Student: The target is a bacterial VOC family protein: MSEQDSGTPTPPPPGAIVWHDLTVPDADGVADFYRAVCGWSSEPVAMDGYNDHAMTRADGEVIGGVCHARGVNADLPPTWLVYVQVADLRASLDEVRARGGEVLREPHSLGSYGEMAVIRDPAGAALALMGPPRDDG

The starting design is an 86-residue minibinder: NKEEEEESYKEQMKSANDLLAKVAKKIKEKKEEGDDEEAEAAERLKSALSMMYMMVMKEAKESKNYKEVFGDFIDFAEIMLEYLSQ

Predicted starting complex, target first:
């Protein structure tokens, strides 16, 4: 059981919603939709020959992403995913499988932000889970 | 002095986004070379870096230390770009 290093940020508490994003076939058009409907602005995120969109409030606060359903993201469900922090990502995924859910994306690293996975609950609703970074890589 | 901080923030953001563009270009080159396994791994890495960048923008906007937040990301992305260039 390791002691917390002095320079290491405290992770969000389990259960917190820590991010939001949306992955759709026409993210440019959908970003325009949300700029008009919600009064949001956006910043470009460079992709190969196109941009995904970091959506912001008028005061610059970042809301989340509106991303194209291309490449590795092509088959993500086209719904706003909330990202819920969990204490132990793999234990949570075991519970998902045991309780009639489905893992749509196995864990993958987001560096110092941890790891994320995408699930579907027994009612068919999609959700992302965020776990702490792995200590041993 | 707010105007100077806003300009500095935008410079950091542009530097990070320019690195993402370089990563995307390297992935296109690997696809054109027909190196399917490396291209797939590079695409997964790009997707992770792109999401990290959006989260970095959020953290930087909320932080008094935005230069360090962007700087850490830029350093990480440069290492990943070097890896992709092998």
């Amino acid at each position: 059981m390791s002691e917390q290093d002095s320079g290491t940020p405290t992770p969000p508490p389990p259960g917190a919603i820590v991010w939001h994003d949306l992955t759709v076939p026409d993210a440019d058009g959908v970003a325009d939709f949300y700029r008009a409907v919600c009064g949001w602005s956006s910043e470009p995120v460079a992709m190969d020959g196109y941009n995904d969109h970091a959506m912001t409030r008028a005061d610059g606060e970042v809301i989340g992403g509106v991303c194209h359903a291309r490449g590795v993201n092509a088959d993500l469900p086209p719904t706003w995913l909330v990202y819920v922090q969990v204490a132990d990502l793999r234990a949570s995924l075991d519970e998902v499988r045991a309780r009639g859910g489905e893992v749509l994306r196995e864990p993958h690293s987001l560096g110092s932000y941890g790891e994320m996975a995408v699930i579907r609950d027994p009612a068919g609703a999609a959700l992302a889970l965020m776990g702490p970074p792995r200590d041993d890589g | 002095n707010k105007e100077e901080e806003e300009e500095s923030y935008k410079e950091q953001m542009k530097s990070a986004n320019d690195l993402l563009a370089k990563v995307a270009k390297k992935i296109k080159e690997k696809k054109e070379e027909g190196d399917d396994e490396e291209a797939e791994a590079a695409e997964r890495l790009k997707s992770a870096l792109s999401m990290m960048y959006m989260m970095v923008m959020k953290e930087a906007k909320e932080s008094k230390n935005y230069k360090e937040v962007f700087g850490d990301f830029i350093d990480f992305a440069e290492i990943m770009l070097e890896y992709l260039s092998q």

Where do they meet?

Tutor: The binder's second helix lies across target strands bearing W19, V45, Y83 and Y113, while its first helix follows the stretch from target E43 to D48. Every structure and outcome here is a computed prediction, with nothing measured. Mutated residues are always the binder's, and the contacts I name for them are the target's.

Student: The first round is R44Y/V56W. In helix 2, R44 grazes V72 and V56 rests on Y113. Is affinity likely to rise or fall?

Tutor: It is predicted to fall sharply. Y44 packs against V72 and R105, and W56 hydrogen-bonds through its backbone to Y113. Those contacts don't explain the loss.

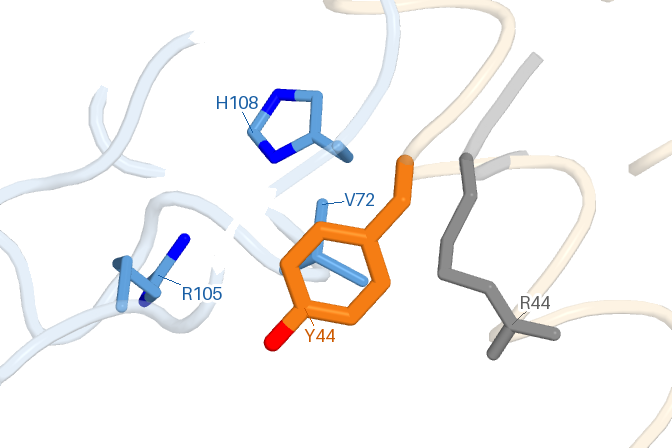
R44Y beside target V72, R105 and H108, with the old side chain gray, the new one orange and the target blue. Throughout, dashed lines are the polar contacts of just the one model drawn; a bond that most other predictions lack is treated as absent in the text.

Student: In M55Q/K58R, M55 touches W19, Y113 and M130, while K58 touches W19 and hydrogen-bonds to V62's backbone. Worth keeping?

Tutor: No, predicted binding declines steeply. Q55 loses M130, and R58 bonds to V18's backbone instead. Either a more polar 55 or a bulkier 58 could be responsible.

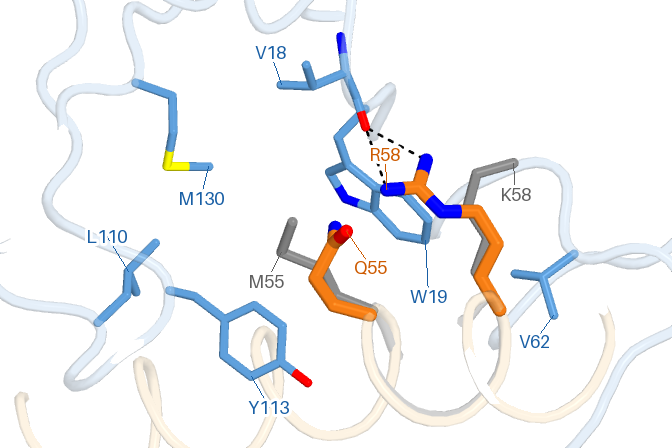
M55Q/K58R near target V18, W19, V62, Y113 and M130.

Student: Would I regret N17Q/E62I? N17, in helix 1, packs against V45 and hydrogen-bonds to A46's backbone. E62 sits near the like-charged E61.

Tutor: Probably; modelled binding gets much worse. I62 has no lasting contact, and Q17 only skims the strand. Glutamine may be too long for that backbone bond.

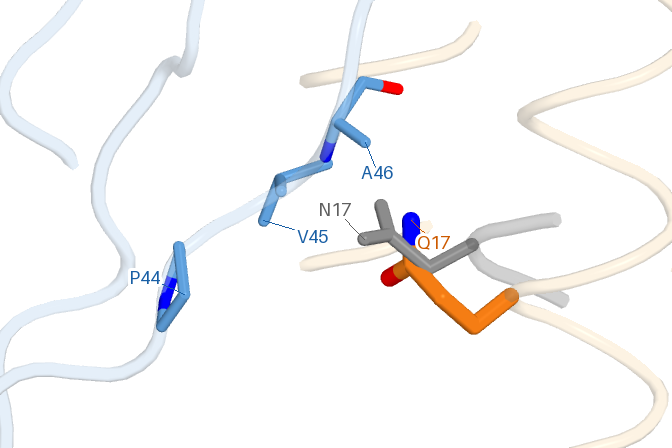
N17Q beside target P44, V45 and A46.

Student: M55Q returns in M55Q/Y66V/E68G, with two helix 3 positions that make no steady contact. Gain or loss?

Tutor: Likely neither; predicted affinity holds, though Q55 keeps only W19. That casts suspicion on K58R earlier, unless the helix 3 mutations compensate here. We still build on the starting design.

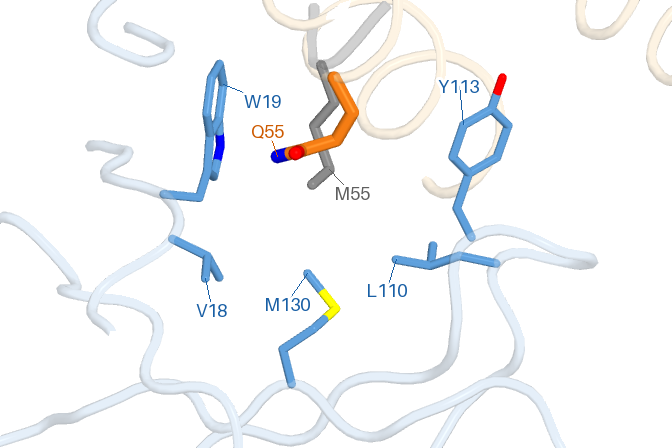
M55Q near target W19, Y113 and M130.

Student: Is A24E/E43D worth adopting? A24 nestles against M47 and D48, and binder E43 brushes G71 and V72.

Tutor: No, computed binding drops a long way. D43 barely reaches V72. E24 bonds to D48's backbone but brings two acids together, so repulsion plausibly contributes.

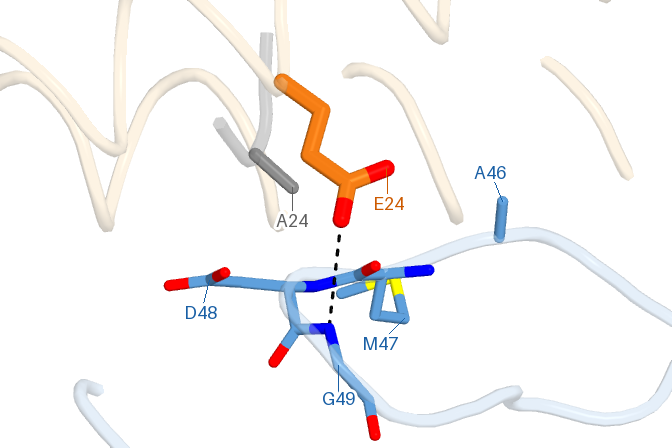
A24E beside target M47 and D48.

Student: Would I regret M57E/E62K? M57 lies against target E43 and A54, and E62 neighbours E61.

Tutor: Probably; predicted binding is far worse, and the binder finds no reliable pose. An acid beside target E43 may be the trouble, but there are no trustworthy contacts to check.

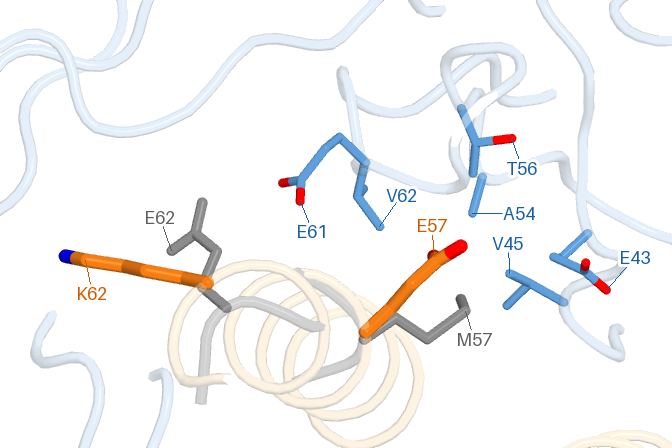
M57E/E62K laid onto the earlier design's pose, near target E43, A54 and E61.

Student: Next is N17K/L20Q/A21F. N17 holds A46's backbone, while L20 and A21 just graze A46. Which way does affinity go?

Tutor: Down, in the prediction. Q20 takes over a backbone bond to A46, and F21 packs against A46 and D48, but K17 loses its hold. Again, asparagine's short reach may matter.

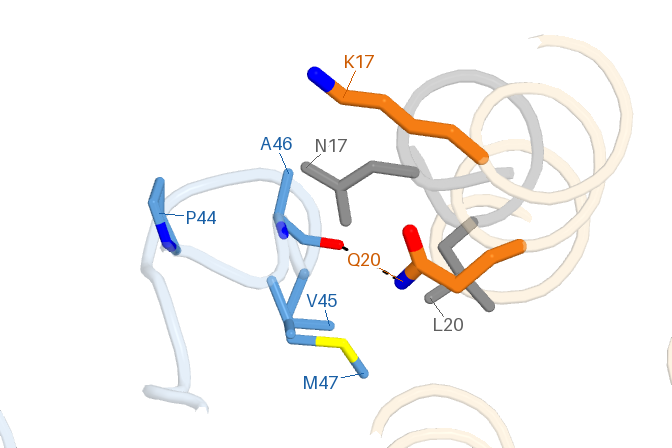
L20Q and N17K along target P44 to M47.

Student: Would L20A/M57F/K61N be worth keeping? L20 brushes V45 and A46, M57 meets target E43 and A54, and K61 lies on G60 and E61.

Tutor: No, modelled binding declines greatly. F57 adds T56 and V62, N61 bonds to G60's backbone, and A20 hardly touches. Binder N17 and K46 both lose contacts with target A46, which may outweigh the gains.

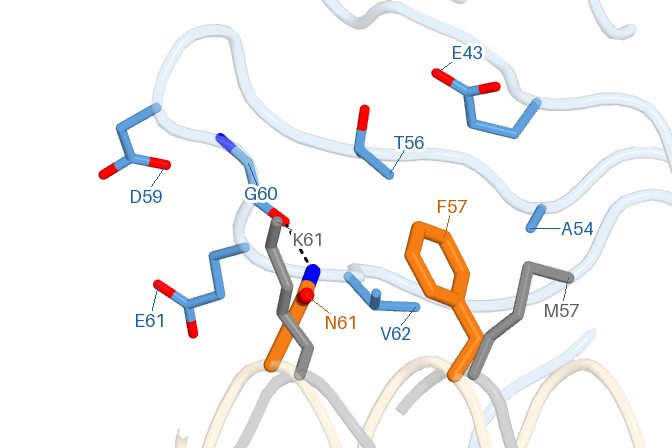
M57F/K61N near target E43, A54, T56, G60 and V62.

Student: Would I regret K30I/M51F/M54R? K30 has no steady partner, M51 touches W19, Y83 and L110, and M54 sits among W19, V45, A54, G65 and C67.

Tutor: Probably; predicted binding gets worse. F51 keeps its partners. R54 forms a salt bridge with D21 but gives up A54 and G65, perhaps a poor trade in a largely nonpolar pocket.

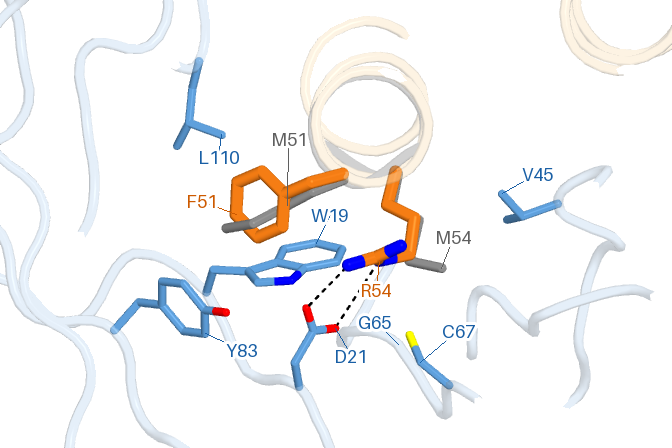
M54R and M51F near target W19, D21, V45, Y83 and L110.

Student: M13V/M54K/K61W changes that pocket residue too, along with M13 on target E43 and K61 on G60 and E61. Gain or loss?

Tutor: A large predicted loss. V13 barely reaches, W61 spreads over D59 to E61, and K54 retains only W19. The pocket probably dislikes charge, though all three mutations could contribute.

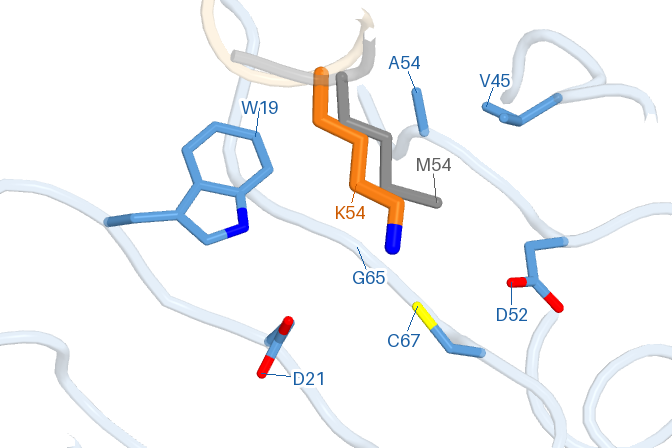
M54K among target W19, V45, A54, G65 and C67.

Student: Should we adopt E43R/A48L/V56L? Binder E43 skims G71 and V72, A48 skims S109 and L110, and V56 rests on Y113.

Tutor: No, computed binding falls heavily. L48 gains packing with H108, L110 and M116, but R43 loses touch and L56 loosens from Y113. Added bulk may shift the helix.

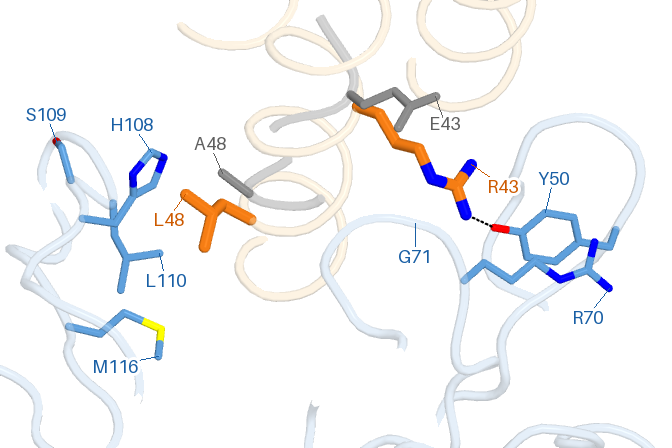
A48L and E43R near target R70, G71, H108, L110 and M116.

Student: Would I regret Y53M/K61R? Y53 packs against V45, and K61 against G60 and E61.

Tutor: No, it improves predicted binding and becomes the best design so far. M53 keeps V45, while R61 forms a salt bridge with target E43 and bonds to G60's backbone. Binder Y9 also bonds to that glutamate. Arginine's reach plausibly helps, though M53 may share the credit.

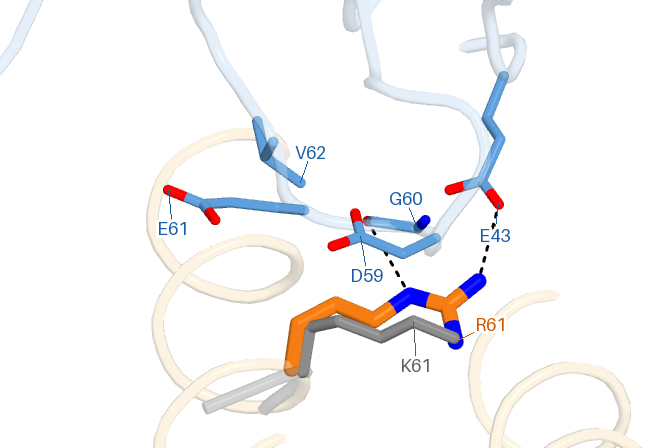
K61R near target E43, G60 and E61.

Student: On that background comes M51F/M54R/E62R. M51 touches W19, Y83 and L110, M54 fills its pocket, and E62 now has no steady partner. Up or down?

Tutor: Predicted affinity goes down. F51 adds M130, R62 pairs with E61, and R54 pairs with D21 but abandons D52, H53, A54 and G65. Lost pocket packing again seems the likeliest cost.

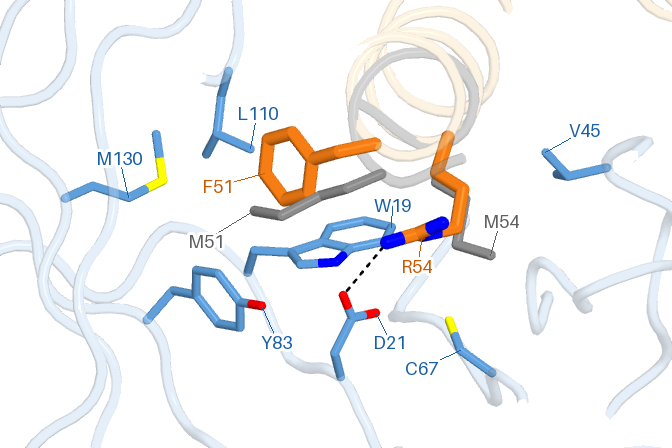
M54R and M51F near target W19, D21, Y83, L110 and M130.

Student: Is E40K/E68D worth keeping? E40 packs against V72, and E68 grazes S6.

Tutor: Not especially; modelled binding barely changes, so we leave it. K40 only brushes V72 and D68 drifts out of contact, suggesting these edge positions contribute little.

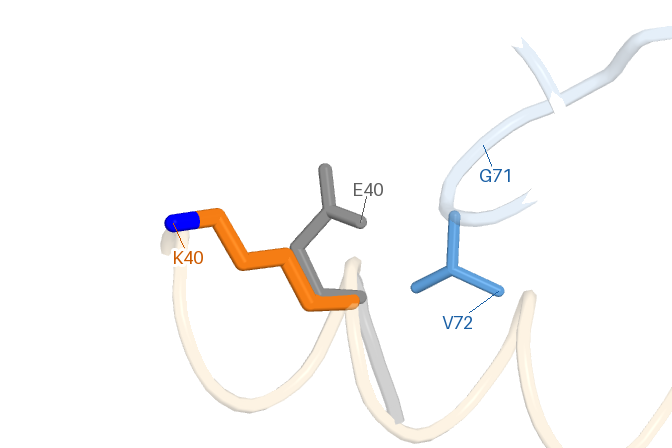
E40K beside target G71 and V72.

Student: Would I regret K46L/E62R/D72K? K46 lies against M47 and Y50, while E62 and D72 lack steady contacts.

Tutor: No, predicted binding improves, and this is now the best design so far. L46 packs against M47, R62 forms a salt bridge with E61, and K72 stays clear. Binder K28 also gains bonds to the M47 and D48 backbone. Leucine against methionine and arginine against glutamate both make sense, but neither is tested alone.

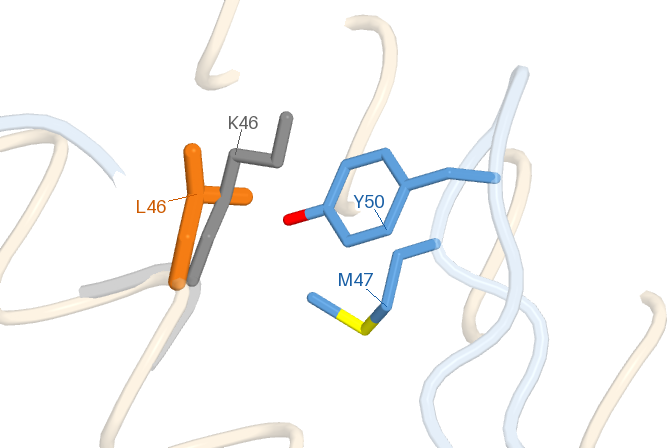
K46L beside target M47 and Y50.

Student: Then comes M54F/M55S, with M54 in its pocket and M55 against Y113 and M130. Gain or loss?

Tutor: A large predicted loss. F54 keeps the same neighbours, and S55 loses M130. Since Q55 once lost M130 without apparent cost, that contact alone is a weak explanation. The ring may fit poorly, or serine may be too small.

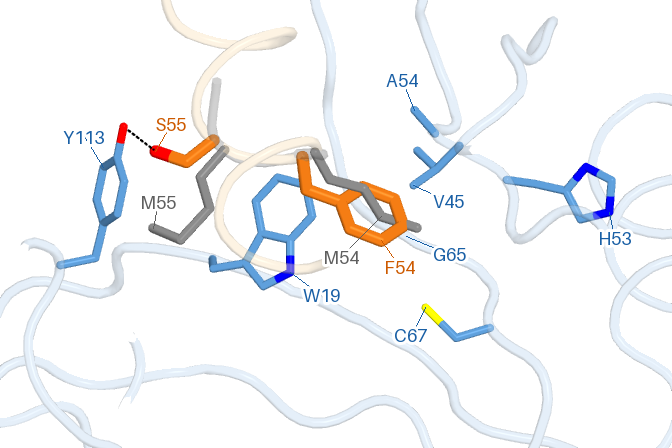
M54F/M55S near target W19, V45, A54, C67 and Y113.

Student: Which design is best overall?

Tutor: The one carrying K46L/Y53M/K61R/E62R/D72K, with a confidently modelled interface and better predicted binding than the start: NKEEEEESYKEQMKSANDLLAKVAKKIKEKKEEGDDEEAEAAERLLSALSMMMMMVMKEARRSKNYKEVFGKFIDFAEIMLEYLSQ

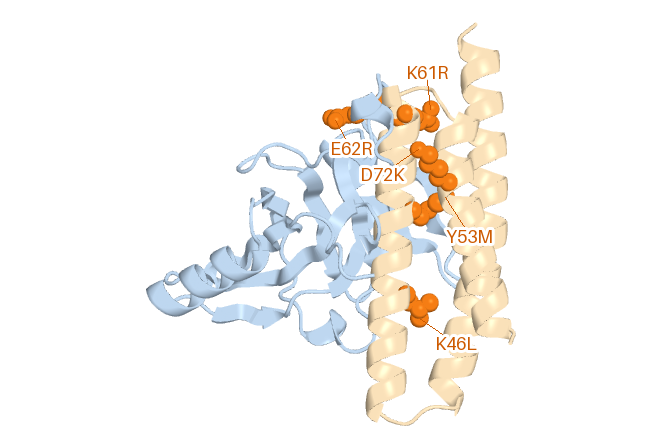
The final complex, with the target pale blue, the binder pale orange and side chains that differ from the start as orange spheres.

Student: So what does this target want?

Tutor: The predictions favor flexible, nonpolar side chains at the centre: binder M54 among target W19, V45 and C67, and binder M51 against W19, Y83 and L110. Binder M53 and M57 cover target V45, binder V56 rests on Y113, and binder L46 meets M47. Binder N17 and K58 supply hydrogen bonds to the target backbone and seem best left alone.

Around the rim, they favor positive charge facing acids: binder R61 with target E43, R62 with target E61, and K28 with target D48. They disfavor designs with charge or a ring at binder 54, acids at 24 or 57, or extra bulk at 56, although those mutations always come with others. A new contact or salt bridge is not enough by itself, especially if it costs central packing or a backbone bond.